How does a small protein hold on to a surface where oily side chains lie among charged ones? The site on the target, a tail fiber assembly protein, mixes leucines and aromatic rings with glutamates, arginines and exposed backbone, and polar groups that lose their water generally need a new partner.

The target sequence: MIFTNFKRYIPEDPELKELVEVENILFLRCDQGYDWYDLRSTEFNNDKMKVVFDDQNRIVFWNTDPTLLCPEDLSIAQVDFNIDTFEDIRNKVLDLETLTLKDKEYSREELMTQASAKIRSLQETAVALITPLQYAKDLEMATEDELAYLKNLQVYVVKLNRVPLQKDYPYTIDWPTLPTE

The starting design, a 68-residue minibinder: QDYTFYIVLFPIPGGDSVPFLVAIDKENNAEILGPKDPYNDYIPTKEEQKEIVKGARKFAKIEERRAQ

Structure prediction before any mutation:
């Protein structure tokens, strides 16, 4: 069962309206027209997991007790799978037809952002290794092995800079391997 | 123990409002279970806590009366 897009509303009942206006009680109503306070006490099985998800079907909150959830600007579903930690849902989205987890399909721009972040992280690692080797070279203190390693690291950084030029970037990436001594 | 839970939208310093989950028992005792905002872990002061629970207690009394 799924209830979608909970939004703030002001009840027409004057006594409840005063709770909103004076006491700041939050009232939420879903697309299906159900009030959250009513829905959470009547429609769910406490033995099953409830997942609160966004408009990209990403799970942001979960609990077996729905009264511990606040689905404002979000949706809720009761599901048959369990969630212990965020790692269970990392890079997953809710399939609304089956109420199961599936791998998130990333857009080209999202994949390019992920790839760019990985390139930067790998470059930072390589630069940290290059810096002392460059000092040793500049001071004429580098061994033959250190000079070879420095050259290999520099080639690696050049290959990292050229990753976005690969034929199938960002969908299939041939990552260069960090050289070892 | 039977608890009823309410959501109080509380304005915090900086102009944002943060939803707090408040548990009310049959004896009208209140406990704040914390903010229900994944990006905000604001800890209310003792005086702010009194204000947050006041609305939830009022709602609980309205519901109790209507159930009779």

The binder's first strand pairs with the target's backbone, while its helix lies against the stretch from target Glu15 to Glu23. Every structure and every shift in binding described here is predicted, not measured. Each trial makes changes to the best design so far, called the template.

## Trial 1: Strand, loop and helix

What happens if the binder takes Phe5Leu, Lys36Trp and Ile62Phe together? The combination is predicted to be strongly deleterious. In the template, these positions touch target Thr67 and Leu68, Cys70, and Glu15 and Leu19, respectively. The variant cannot be placed reliably on the target, so no single change can be blamed.

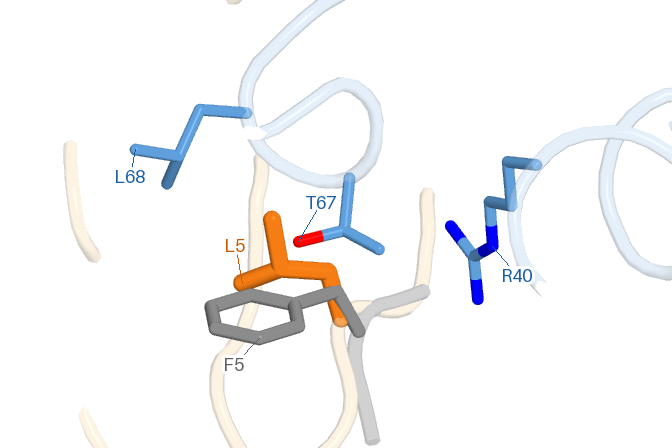
Phe5Leu, laid onto the template's pose, with the old side chain gray, the new one orange and target Arg40, Thr67 and Leu68 blue. These views use one predicted model apiece and draw its polar contacts as dashes; the text follows the consensus of the predictions, so the two can differ.

## Trial 2: A branched side chain

How about Phe5Ile with Ser17Asp and Arg66Leu? These are predicted to boost binding, and all three enter the template. Ile5 keeps the backbone hydrogen bond to target Arg40 and the packing against Thr67 and Leu68. Binder position 17 has no lasting contact before or after, and Leu66 gives up salt bridges to target Asp13 and Glu15. The contacts do not explain the gain.

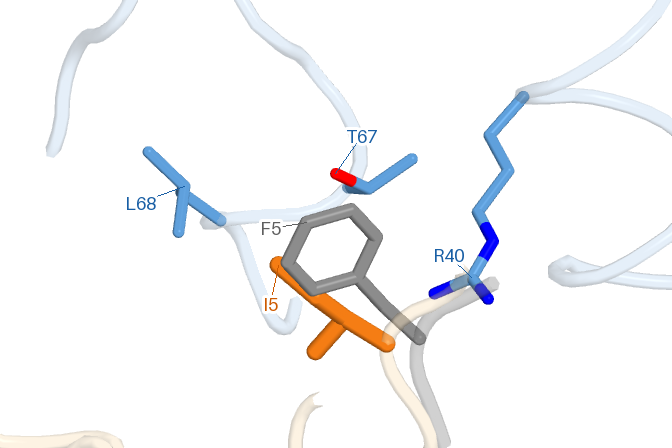
Phe5Ile beside target Arg40, Thr67 and Leu68.

## Trial 3: Two aromatic positions

What follows from Tyr6Phe and Phe59Leu? Predicted binding is greatly diminished, and no dependable pose emerges. In the template, strand residue Tyr6 rests on target Tyr37, while helix residue Phe59 sits among target Leu19, Ile25, Phe27 and Tyr37. Leucine may fill that hydrophobic cluster poorly, though the lost hydroxyl at position 6 could also matter.

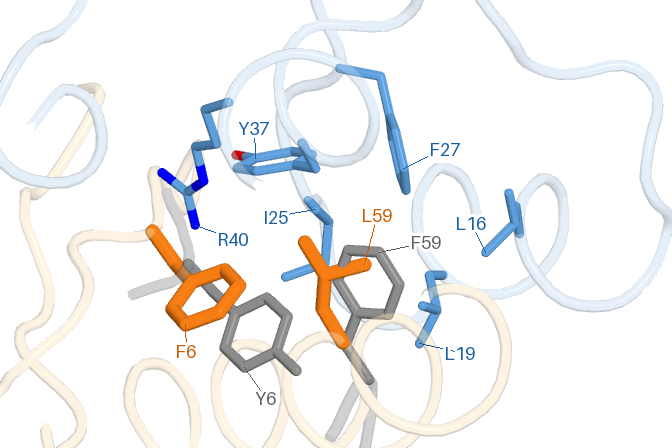
Phe59Leu and Tyr6Phe with target Leu19, Ile25, Phe27 and Tyr37.

## Trial 4: The helix glycine

What does Gly55Tyr do alone? It is predicted to be highly deleterious. The binder's glycine only grazes target Leu19, Glu23 and Ile25, and with tyrosine the complex has no convincing arrangement. The helix probably passes too close to the target to admit a ring.

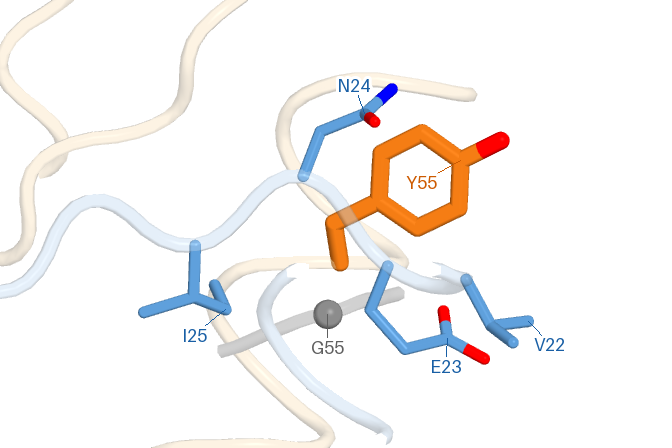
Gly55Tyr near target Val22, Glu23, Asn24 and Ile25.

## Trial 5: One methyl group

And Gly55Ala? This too is predicted to diminish binding sharply. The new methyl presses against target Glu23. Alanine usually suits a helix better than glycine does, so the loss suggests crowding at the interface, at least in this template.

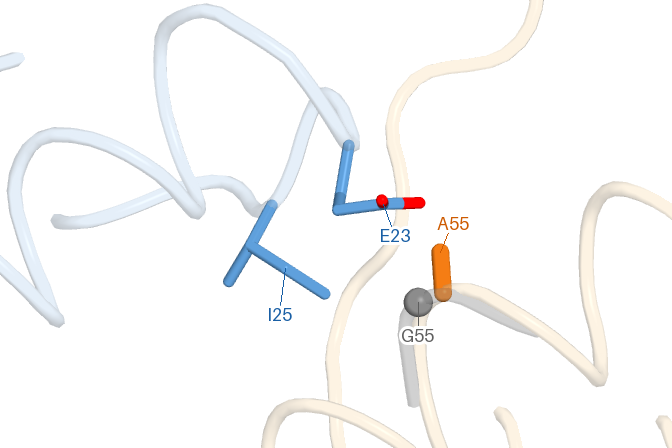
Gly55Ala beside target Glu23 and Ile25.

## Trial 6: Along the helix

How do Lys54Arg and Ile62Trp fare? The pair is predicted to be strongly deleterious. Yet Arg54 turns a faint contact with target Glu23 into a salt bridge, Trp62 hydrogen-bonds to target Glu15, and binder Tyr3 reaches target Leu68. Position 62 also leaves target Leu19 for Leu16, which may cost more than the additions repay.

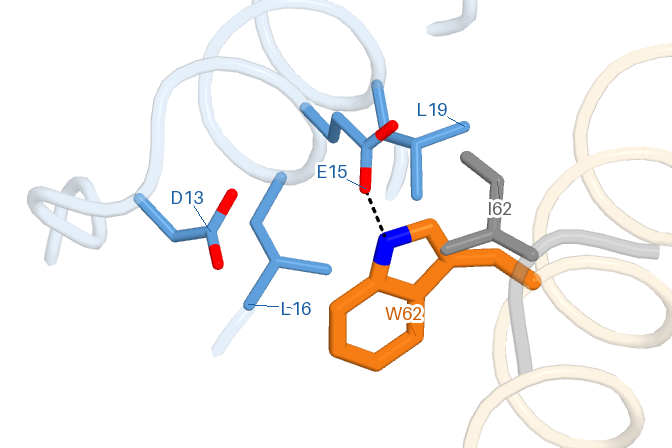
Ile62Trp among target Asp13, Glu15, Leu16 and Leu19.

## Trial 7: A loop lysine

What would you expect from Lys36Ala? It is predicted to boost binding greatly, and it joins the template. The lysine's salt bridge to target Glu72 disappears, but alanine still touches Cys70, and binder Tyr39 now meets target Phe61. An exposed salt bridge is often worth little, and a short side chain may let the loop settle better.

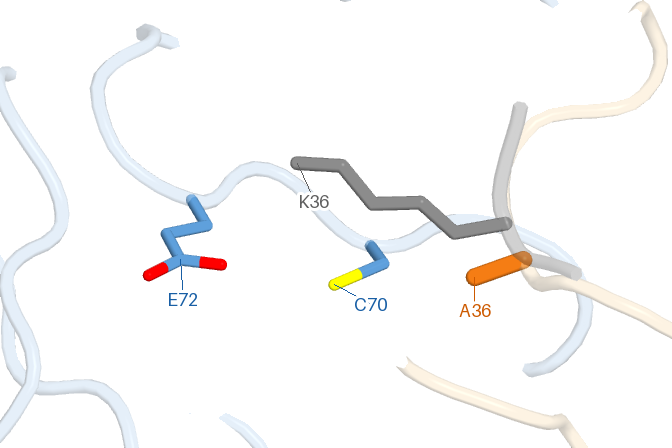
Lys36Ala beside target Cys70 and Glu72.

## Trial 8: The second strand

Where do Leu21Phe, Glu47Asp and Ile52Leu lead? The set is predicted to be neutral, so the template stands. Binder Phe21 covers target Leu68, Leu69 and Cys70, where leucine reaches only Leu68, and neither helix position engages the target. Wider contact brings no evident reward here.

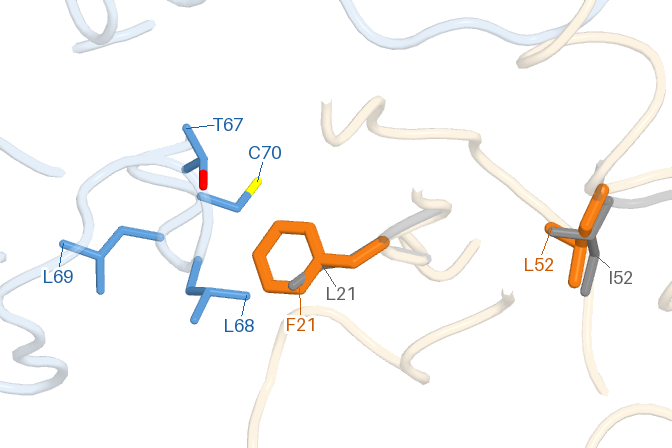
Leu21Phe and Ile52Leu, with target Thr67 through Cys70.

## Trial 9: Positions 12 and 21

What if Leu21Phe comes with Ile12Leu instead? Predicted binding is again about unchanged, and neither is kept. The ring spreads over the same target loop, while binder position 12 stays out of the interface. Binder Asp17 gains a salt bridge to target Arg8, without a net benefit.

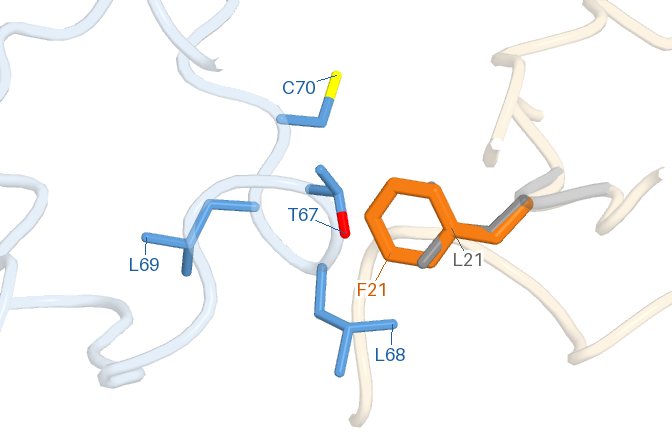
Leu21Phe against target Thr67, Leu68, Leu69 and Cys70.

## Trial 10: One turn apart

How does the helix take Gly55Arg with Phe59Ile? They are predicted to be severely deleterious, leaving no trustworthy pose. Arginine adds bulk at the close approach to target Glu23, and isoleucine takes the ring away from target Phe27 and Tyr37. Either could be responsible.

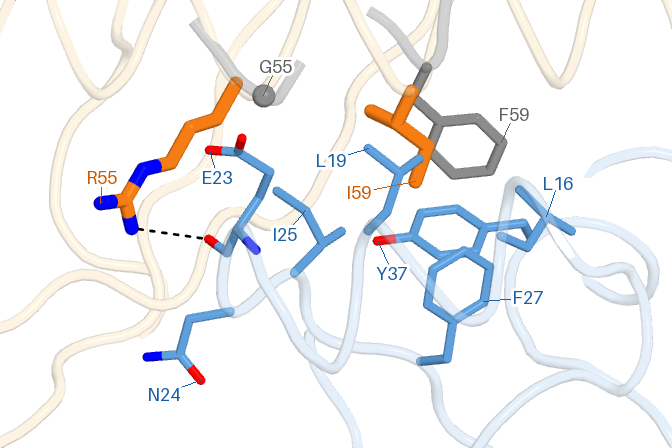
Phe59Ile and Gly55Arg with target Leu19, Glu23, Ile25, Phe27 and Tyr37.

## Trial 11: Two tyrosines

What about Ile5Tyr and Ile62Tyr? Together they are predicted to diminish binding by a wide margin. Binder Tyr5 retains isoleucine's partners. Tyr62 hydrogen-bonds to target Asp13 and, like tryptophan, trades target Leu19 for Leu16. That repetition casts suspicion on position 62, although it is not tested alone.

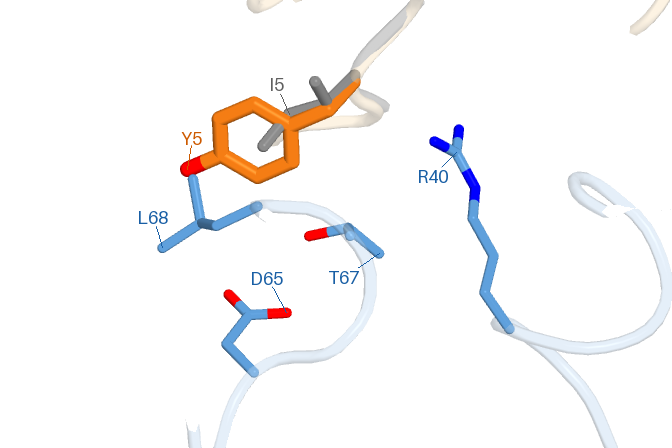
Ile5Tyr near target Arg40, Asp65, Thr67 and Leu68.

## Trial 12: An amide and a hydroxyl

What comes of Gly55Asn and Phe59Tyr? The pair is predicted to be deleterious. Asn55 hydrogen-bonds to the backbone of target Glu23, and Tyr59 keeps all of phenylalanine's neighbours. The cost may lie in crowding at position 55 or in bringing a hydroxyl into oily surroundings.

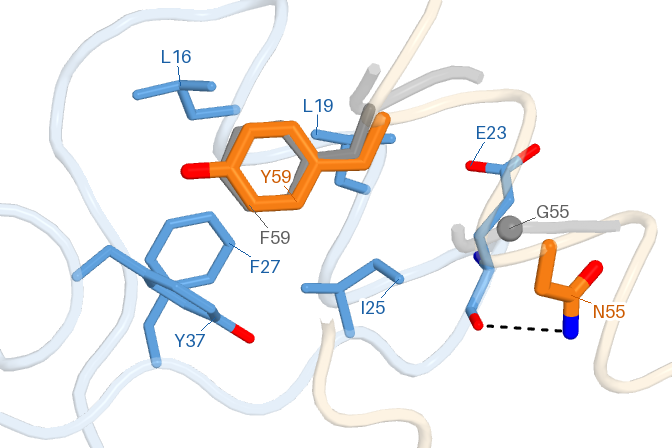
Phe59Tyr and Gly55Asn with target Leu19, Glu23, Ile25, Phe27 and Tyr37.

## Trial 13: Three separate sites

How does the binder respond to Pro19Trp, Asp37Ala and Arg65Tyr? Predicted binding diminishes steeply. In the template, Pro19 on the second strand brushes target Leu26, loop residue Asp37 leans on target Phe61, and helix residue Arg65 pairs with target Glu15. The variant's placement is too uncertain to show which change matters.

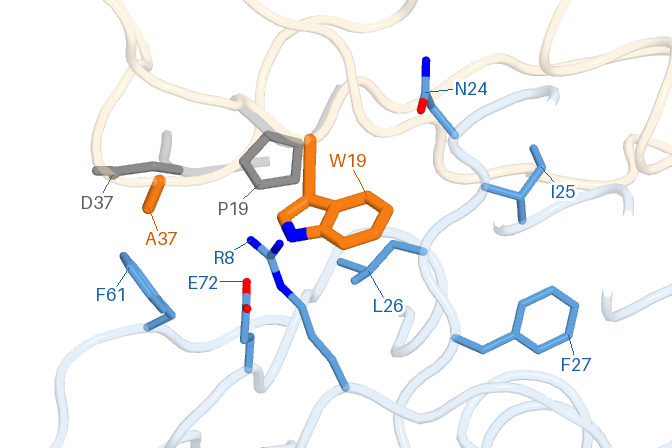
Pro19Trp and Asp37Ala, laid onto the template's pose, with target residues including Arg8, Leu26 and Phe61.

## Trial 14: Two charges

What is the effect of Leu9Glu and Ile62Lys? It is predicted to be strongly deleterious. Both form salt bridges, Glu9 to target Arg8 and Lys62 to target Glu15. But Glu9, still against target Leu26, also lies near the like charge of Glu72, and Lys62 loses target Leu19. Repulsion and the price of dehydrating charges plausibly outweigh the new pairs.

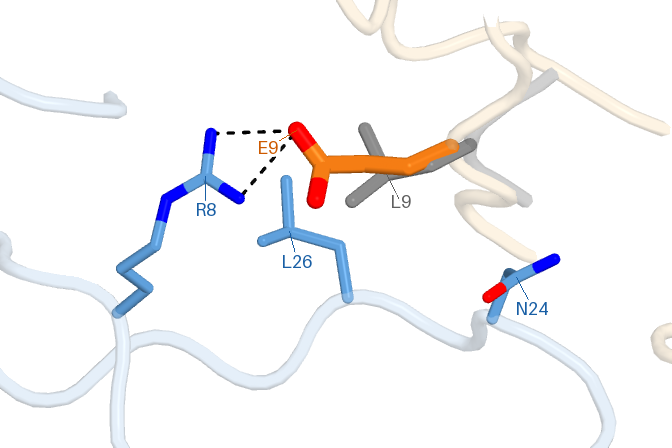
Leu9Glu beside target Arg8, Asn24 and Leu26.

## Trial 15: Both strands

What happens when Phe10Val accompanies Leu21Phe? This pairing is predicted to be beneficial, and both are carried forward. Phe21 again spans target Leu68 to Cys70. Binder position 10 makes no stable contact either way, but Val8 gains target Asn24 and Ile25, and Asp17 pairs with target Arg8. Since earlier Leu21Phe variants are neutral, Val10 may help the strand seat itself, alone or together with Phe21.

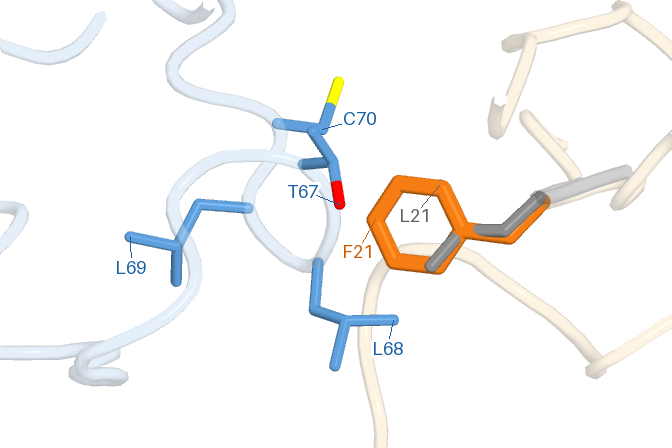
Leu21Phe with the target loop from Thr67 to Cys70.

## Trial 16: Between the strands

Do Ile12Leu and Asp17Ser make a difference? They are predicted to be neutral and are not kept. Binder position 12 remains clear of the target, and Ser17 replaces the salt bridge to target Arg8 with a hydrogen bond, which seems to serve about as well.

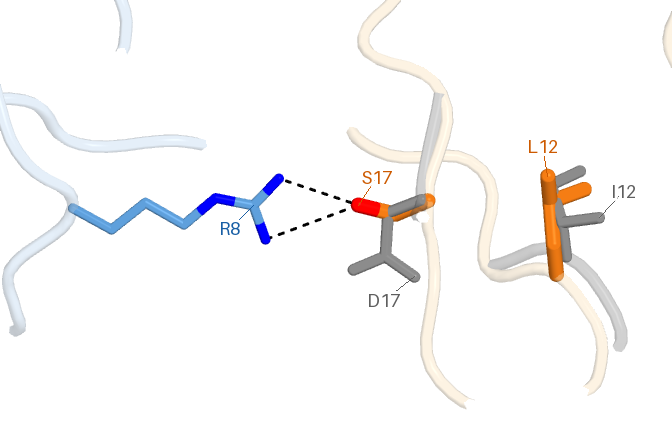
Asp17Ser and Ile12Leu, with target Arg8.

## Trial 17: Small side chains

What would you guess for Ile5Val, Asp17Ser and Gly55Ala? The trio is predicted to be neutral, leaving the template in place. Val5 loses target Leu68, binder Val8 loses target Asn24, and Ser17 hydrogen-bonds to target Arg8. Ala55, costly in trial 5, now lies against target Glu23 and Ile25. The other changes since then may make room for a methyl or offset its cost.

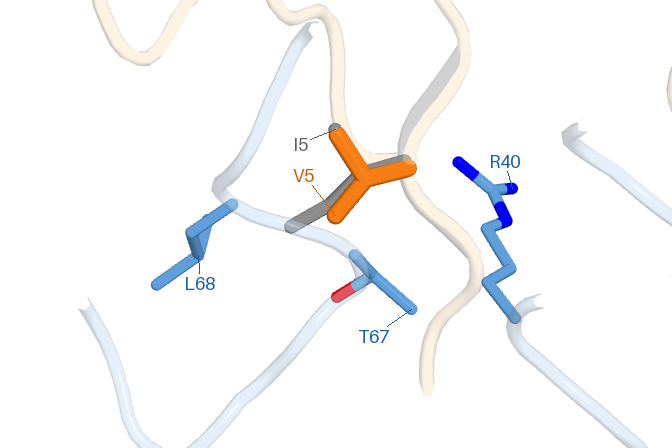
Ile5Val beside target Arg40, Thr67 and Leu68.

## Trial 18: Redistributing charge

How do Ile5Arg, Asp17Leu and Ile62Val compare with the template? They are predicted to diminish binding. Arg5 adds a salt bridge to target Asp65 and a hydrogen bond to Thr67. However, Leu17 cannot pair with target Arg8, Val62 touches target Glu15 instead of Leu19, and binder Asp37 slips off target Phe61. These losses may outweigh the gains.

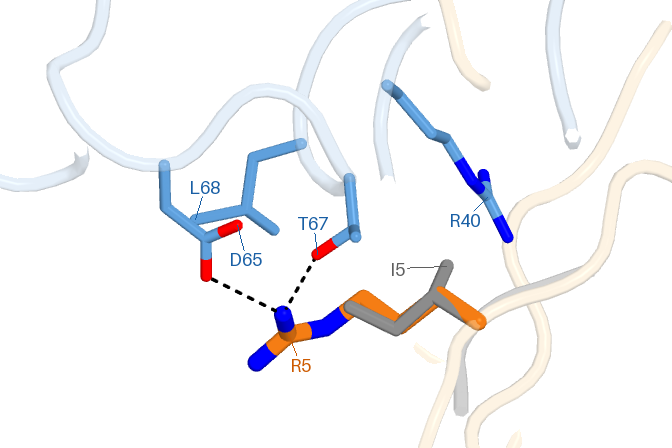
Ile5Arg among target Arg40, Asp65, Thr67 and Leu68.

## What the target wants

The best design is that of trial 15, carrying Phe5Ile, Phe10Val, Ser17Asp, Leu21Phe, Lys36Ala and Arg66Leu. It is predicted to bind far better than the start, with a confidently modelled interface.

Its sequence: QDYTIYIVLVPIPGGDDVPFFVAIDKENNAEILGPADPYNDYIPTKEEQKEIVKGARKFAKIEERLAQ

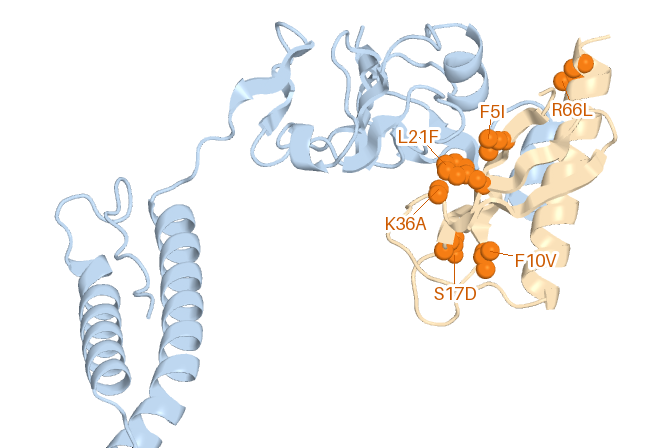
The final complex, with the target pale blue, the binder pale orange and side chains that differ from the start as orange spheres.

The predictions favor a binder strand whose Ile7 and Leu9 bond to the backbone of target Leu26 and Asn24 and lay nonpolar side chains on Leu26. Hydrophobic binder residues at 5 and 21 cover the target loop around Leu68, while binder residues 37 to 39 meet target Phe61. Alanine at 36 is the only gain traced to a single change, and either aspartate or serine at 17 suits target Arg8.

On the binder's helix, they favor glycine at 55, with alanine tolerated in one setting, phenylalanine at 59 in the hydrophobic cluster, and isoleucine at 62 against target Leu19. Binder Lys58 and Arg65 match the target's glutamates. They disfavor bulk at 55 and, on the evidence of combined changes only, replacing Phe59, placing rings or charge at 62, and putting an acid at 9. New salt bridges and hydrogen bonds appear a poor exchange for this hydrophobic packing.